Fitting a nanobody to a YD repeat-containing protein

This site on a YD repeat-containing protein from Eubacteriales posed a mixed chemical problem. Aromatic and aliphatic side chains lay among lysines and arginines, so a binder had to cover greasy surface without stranding charges away from water. Every structure here was computed, and the effect of each substitution was judged from those predictions, with nothing measured.

Target sequence: MKLIGYREANFRPDNGKGEEIKGYMIYLGNEIDPRRGGGMEAERQYLTQSKIDREGISLPELCGKDVNVYYNRYGKIASIRPMDD

Starting nanobody: QVQLVESGGGLVQAGGSLRLSCAASGYTFDNTFMGWYRQAPGKERELVAGIFDDGDDTYYADSVKGRFTISRDNAKNTVYLQMNSLKPEDTAVYYCAATELDYYYTSYWGQGTQVTVSS

Modelled complex:
Amino acid sequence: MKLIGYREANFRPDNGKGEEIKGYMIYLGNEIDPRRGGGMEAERQYLTQSKIDREGISLPELCGKDVNVYYNRYGKIASIRPMDD
Amino acid sequence: QVQLVESGGGLVQAGGSLRLSCAASGYTFDNTFMGWYRQAPGKERELVAGIFDDGDDTYYADSVKGRFTISRDNAKNTVYLQMNSLKPEDTAVYYCAATELDYYYTSYWGQGTQVTVSS
Repeated sequence: MKLIGYREANFRPDNGKGEEIKGYMIYLGNEIDPRRGGGMEAERQYLTQSKIDREGISLPELCGKDVNVYYNRYGKIASIRPMDD
Repeated sequence: QVQLVESGGGLVQAGGSLRLSCAASGYTFDNTFMGWYRQAPGKERELVAGIFDDGDDTYYADSVKGRFTISRDNAKNTVYLQMNSLKPEDTAVYYCAATELDYYYTSYWGQGTQVTVSS
């Protein structure tokens, strides 16, 4: 799986009231089986800044590279790490 | 059509507990922030608790930390707010809202449910 891109995605849930929630929208790609199609399947997920900090994720360092993605029981990203070997 | 329906409000004595539910229809929770908000008479609406679609990342206002717990059941498209150790200052109309995590952060709101905490 490749990290295609990421963008800053900060928002205030009640139209600017209260604290700003900080995070990133990230974009991931999986190769499609060339026997059934071509190119990559793309998905996007929101990662909070809190999760990024807690998990030690470096989006700038990982961008454009193959990564290992770890999922929680809801099928959402728990962590992303560099692909080793 | 997106619809959010709150339930579980009511009258409770101080120190008591209530559990609010927010059932969603016509909408999935993917890439969504689900929030509980409250508005007391003469006050601005405030975000009380929120949960992201990963089920792990949550937000709590300082005034409710340690007393309120937000959770979600994606199979039921439902978000819950467990409210413990209720205080008279928790009296408000509680609203459930869904915010899309896209470029526009469009929000969809429920009708609200009254929570009244008596001394």

Numbering is sequential along each chain, with no antibody scheme applied. All substitutions were in the nanobody, and each trial was compared with the parent sequence, meaning the best design up to that point.

Trial 1 combined p.Asn31His in CDR1 with p.Gly55Gln in CDR2. Asn31 had grazed the target around Arg44, and Gly55 had brushed target Tyr74. Predicted binding was essentially unchanged, and the parent stayed. Both larger side chains settled against those neighbours, apparently adding little.

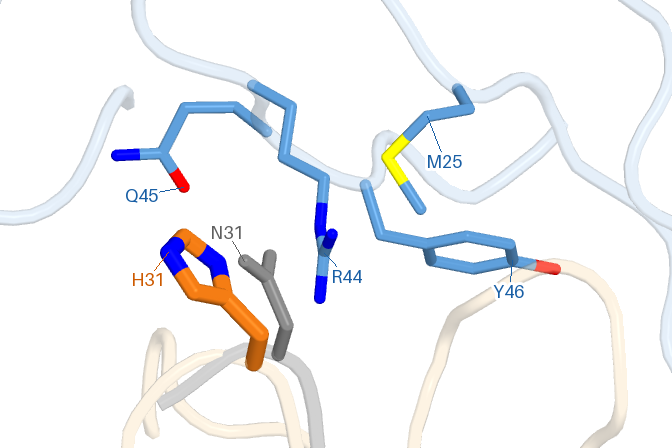
The p.Asn31His substitution near target Met25, Arg44, Gln45 and Tyr46, with the old side chain gray, the new one orange and target residues blue. Throughout, dashed lines are the polar contacts of just the one model drawn; the text goes by what most predictions agree on, which may be fewer bonds.

Trial 2 paired p.Asn31Trp with p.Phe33Met, also in CDR1, where the ring had lain against target Phe11, Pro13 and Ile21. The modelled interface deteriorated, so both were dropped. Trp31 reached target Gln45, but Met33 kept only Ile21, and nearby framework contacts disappeared. A flexible chain may have covered this patch less well than a flat ring.

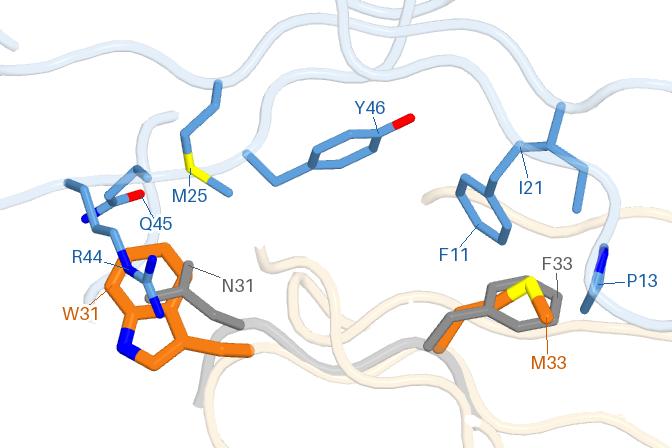
The p.Asn31Trp and p.Phe33Met substitutions, with target Phe11, Pro13, Ile21 and Gln45.

In trial 3, p.Asn31Gly accompanied p.Tyr103Glu, which replaced a CDR3 ring resting on target Arg7. Computed binding held level, and neither was kept. Gly31 made little contact, while Glu103 formed salt bridges with target Arg7 and Arg44. Exposed ion pairs often barely repay the cost of shedding water, which might have applied here.

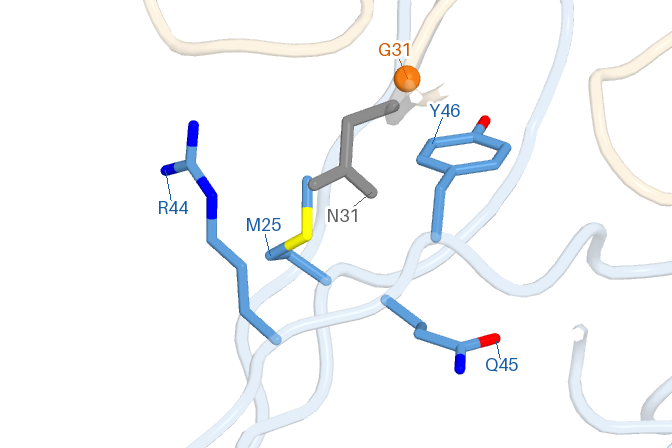
The p.Asn31Gly substitution beside target Met25, Arg44, Gln45 and Tyr46.

Trial 4 introduced p.Phe52Met in CDR2 and p.Tyr105Phe in CDR3. Phe52 had touched target Phe11, Ile21, Tyr46 and Thr48, and Tyr105 had covered target Ala9 and Phe11. Predicted binding improved, and this became the parent sequence. Met52 retained only Tyr46 and Thr48, whereas Phe105 added target Asn10 and Tyr46. Losing the hydroxyl plausibly let the ring sit more snugly, though the two effects were not separated.

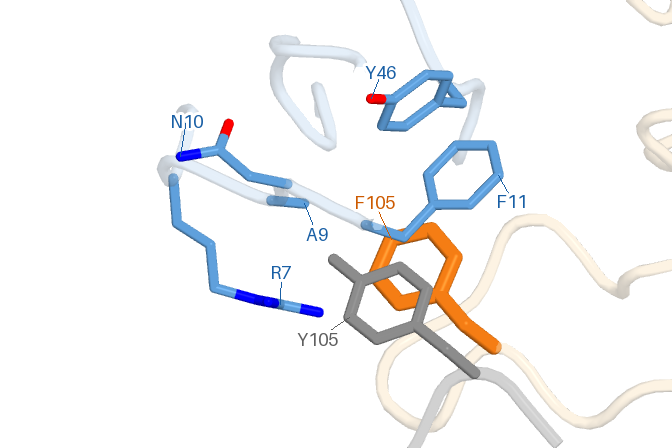
The p.Tyr105Phe substitution among target Arg7, Ala9, Asn10, Phe11 and Tyr46.

Trial 5 made both CDR3 rings aliphatic through p.Tyr103Val, beside target Arg7, and p.Phe105Leu, on the Phe11 patch. Computed binding went down, and the parent was retained. Val103 scarcely reached Arg7 and Leu105 held only Phe11, suggesting that the smaller side chains left useful surface uncovered.

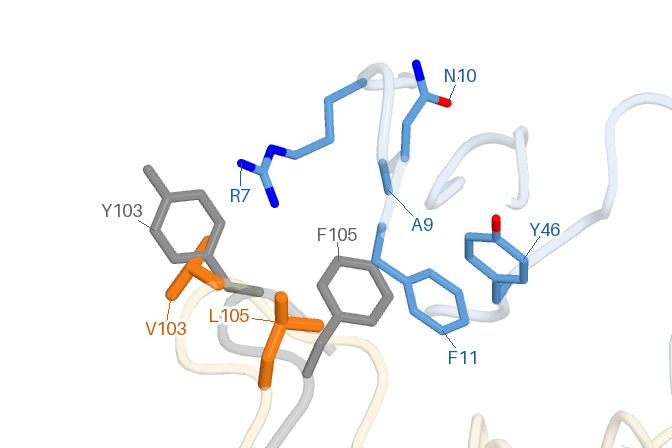
The p.Phe105Leu and p.Tyr103Val substitutions, with target Arg7, Ala9, Asn10, Phe11 and Tyr46.

Trial 6 tested p.Asp30Ser in CDR1 and p.Asp53Glu in CDR2. In this parent, Asp30 only skimmed target Lys76, while Asp53 formed a salt bridge with it. The pair was predicted to destabilize the complex and was discarded. Ser30 made a backbone hydrogen bond to Lys76, but Glu53 touched the lysine without pairing with its charge. The longer acid probably placed its carboxylate poorly.

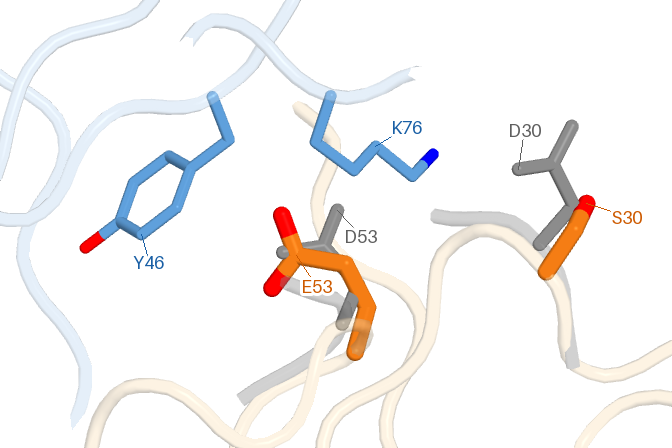
The p.Asp53Glu and p.Asp30Ser substitutions near target Tyr46 and Lys76.

Trial 7 combined p.Phe33Asp with p.Phe105Leu, replacing rings that flanked target Phe11. The modelled interface deteriorated sharply, and neither was adopted. No reliable binding arrangement emerged, so new contacts could not be assigned. Putting a charge on a hydrophobic patch while shrinking its other cover was a likely cause.

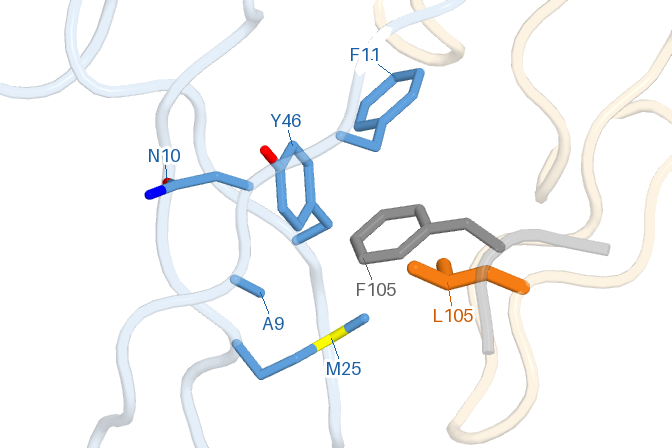
The p.Phe105Leu substitution, with the variant laid onto the parent's pose, near target Ala9, Phe11 and Tyr46.

In trial 8 came p.Asp30Leu and p.Gly55Pro, at positions lightly touching target Lys76 and Tyr74, respectively. Predicted binding was reduced, leaving the parent in place. Leu30 made a backbone hydrogen bond to Lys76 and Pro55 met Tyr74, but nanobody Asp57 lost its hydrogen bond to target Thr48. Proline's rigidity may have distorted CDR2.

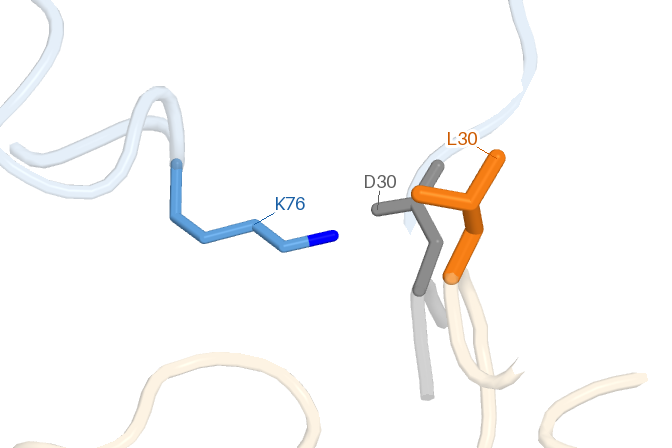
The p.Asp30Leu substitution next to target Lys76.

Trial 9 joined p.Asp102Leu to p.Tyr103Gly in CDR3. Asp102 had hardly touched target Met25 and Arg44, and Tyr103 had leaned on target Arg7. Computed binding stayed about the same, as did the parent sequence. Leu102 lay against target Met25, Arg44 and Gln45, while Gly103 lost Arg7. Either gain and loss cancelled, or neither contact mattered much.

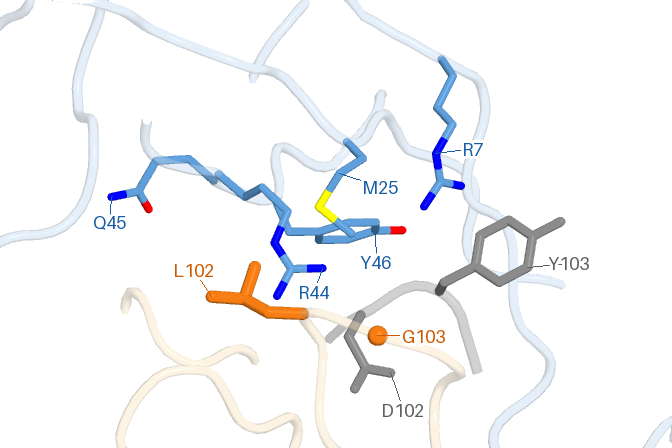
The p.Asp102Leu and p.Tyr103Gly substitutions, with target Arg7, Met25, Arg44 and Gln45.

Trial 10 applied p.Asp53Met to the partner of target Lys76, and p.Thr99Val to a CDR3 residue touching target Phe11. Predicted binding fell steeply, and both were rejected. Val99 preserved its contact, but Met53 barely reached the lysine, making the missing salt bridge the likelier explanation.

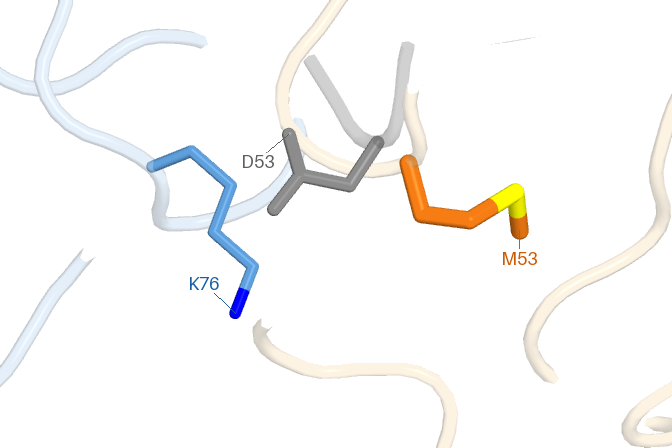
The p.Asp53Met substitution beside target Lys76.

Trial 11 removed adjacent acids with p.Asp53Gly and p.Asp54Ser. Both had contacted target Lys76, and Asp54 had also made a salt bridge to target Lys51 and a backbone hydrogen bond to target Asn72. The modelled interface worsened, so the aspartates stayed. The replacements only grazed these partners, presumably leaving the lysines uncompensated.

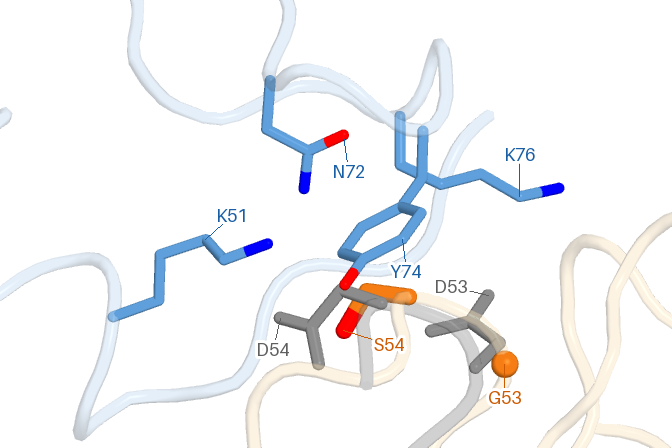
The p.Asp54Ser and p.Asp53Gly substitutions among target Lys51, Asn72, Tyr74 and Lys76.

Trial 12 coupled p.Asp53Phe, again facing target Lys76, with p.Tyr59Trp, at a CDR2 ring on target Ile21. These were predicted to destabilize the complex greatly and were not kept. Trp59 still covered Ile21, but Phe53 made only glancing contact with target Tyr74 and Lys76. Hydrophobic bulk seemed a poor replacement for the ion pair.

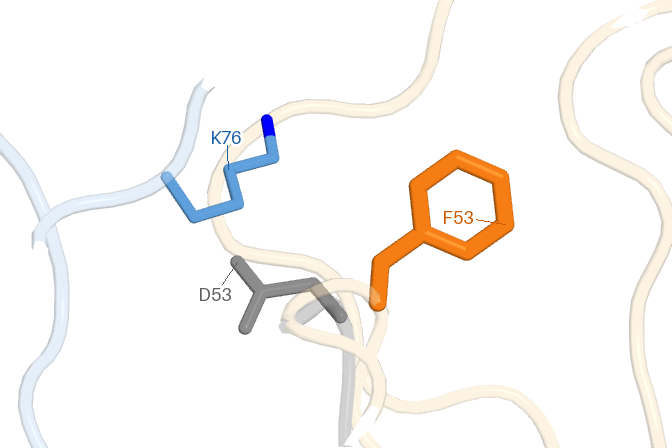
The p.Asp53Phe substitution near target Lys76.

Trial 13 tried p.Thr99Trp and p.Leu101Met in CDR3. Both old residues had touched target Phe11, and Leu101 also met target Tyr46. Computed binding declined, and the parent stood. Met101 kept those partners and Trp99 added target Pro13, but nanobody Phe105 lost Tyr46. The large indole may have crowded its neighbours.

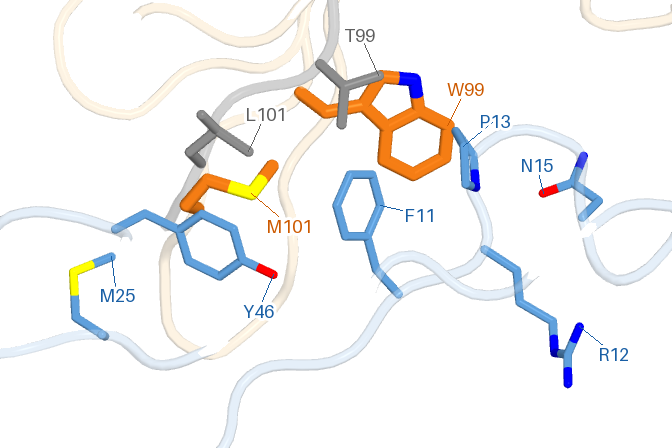
The p.Leu101Met and p.Thr99Trp substitutions, with target Phe11, Pro13 and Tyr46.

Trial 14 combined the reversion p.Met52Phe with p.Tyr104Glu. Met52 had rested on target Tyr46 and Thr48, while Tyr104 in CDR3 had no consistent partner. Predicted binding was reduced, and both were dropped. Phe52 regained target Phe11 and Ile21, nanobody Tyr59 lost Ile21, and Glu104 found no steady contact. The contacts did not clearly explain the decline.

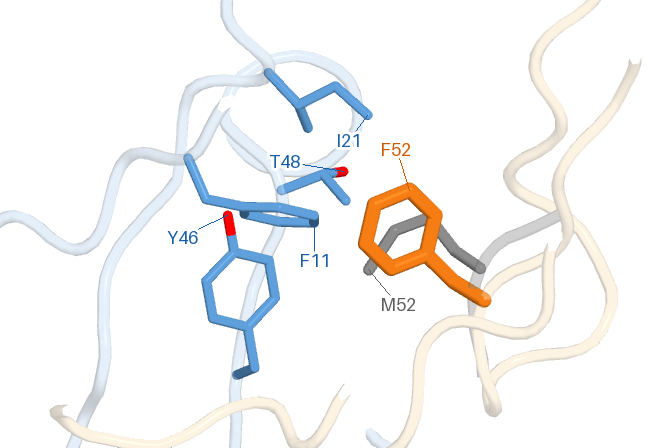
The p.Met52Phe substitution among target Phe11, Ile21, Tyr46 and Thr48.

Trial 15 introduced p.Asp57Ser and p.Tyr59Asn in CDR2. Asp57 had hydrogen-bonded to target Thr48 and paired with target Arg54, and Tyr59 had covered target Ile21. The modelled interface deteriorated, so the parent remained. Ser57 and Asn59 barely reached Thr48 and Ile21, respectively, and the loss of polar and hydrophobic contacts probably accounted for it.

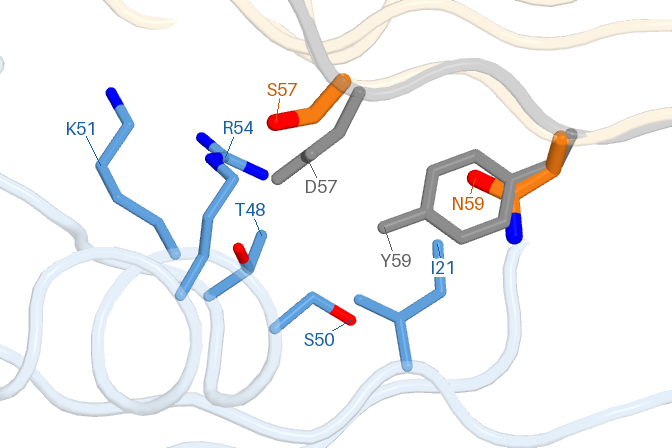
The p.Asp57Ser and p.Tyr59Asn substitutions, with target Ile21, Thr48 and Arg54.

Trial 16 lengthened the CDR2 acids with p.Asp56Glu and p.Asp57Glu. Asp56 had lain loosely near target Lys51, Arg54 and Asn72, while Asp57 engaged target Thr48 and Arg54. Computed binding went up, giving a new parent sequence. Glu56 hydrogen-bonded to Asn72. Glu57 gave up the Arg54 salt bridge but kept the Thr48 hydrogen bond and nestled against Thr48 and Lys51. Extra reach at one or both positions likely helped.

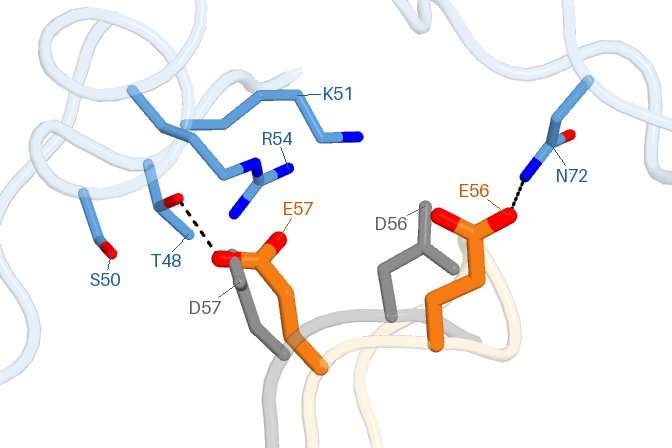
The p.Asp57Glu and p.Asp56Glu substitutions near target Thr48, Lys51, Arg54 and Asn72.

Trial 17 paired p.Thr32Ser, at a CDR1 position without steady target contact, with p.Thr99Ile, beside target Phe11. The modelled interface improved, and both were carried forward. Ser32 remained unengaged, while Ile99 spanned target Phe11 and Pro13. Isoleucine may have filled this hydrophobic space without tryptophan's crowding, although an indirect contribution from Ser32 was not excluded.

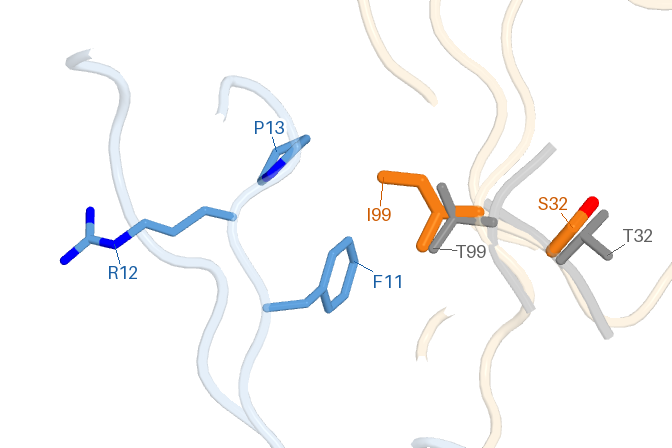
The p.Thr99Ile and p.Thr32Ser substitutions, with target Phe11, Arg12 and Pro13.

That design was the best overall, with a confidently modelled interface and far better predicted binding than the start. It carried p.Thr32Ser, p.Phe52Met, p.Asp56Glu, p.Asp57Glu, p.Thr99Ile and p.Tyr105Phe.

Final nanobody: QVQLVESGGGLVQAGGSLRLSCAASGYTFDNSFMGWYRQAPGKERELVAGIMDDGEETYYADSVKGRFTISRDNAKNTVYLQMNSLKPEDTAVYYCAAIELDYYFTSYWGQGTQVTVSS

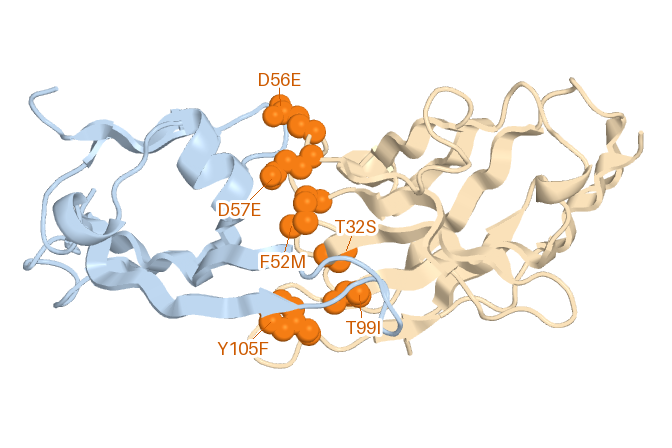
The whole final complex, with the target pale blue, the nanobody pale orange and side chains that differ from the start as orange spheres.

Since substitutions always came in pairs, preferences at single positions remained inferences. The predictions favored a hydrophobic cover over target Phe11, Pro13, Ile21 and Tyr46, supplied by nanobody rings at 33, 59 and 105, medium aliphatic side chains at 99 and 101, and methionine at 52. Beside it they favored acids of suitable length: aspartates at 53 and 54 for target Lys76 and Lys51, and glutamates at 56 and 57 toward target Asn72 and Thr48. The Glu56 hydrogen bond did not persist in the final model, and nanobody positions 31 and 103 appeared fairly tolerant.

The predictions argued against replacing nanobody Asp53, even with glutamate, against shrinking the rings or putting charge on the target's Phe11 patch, and more tentatively against tryptophan at nanobody position 99 or proline at 55.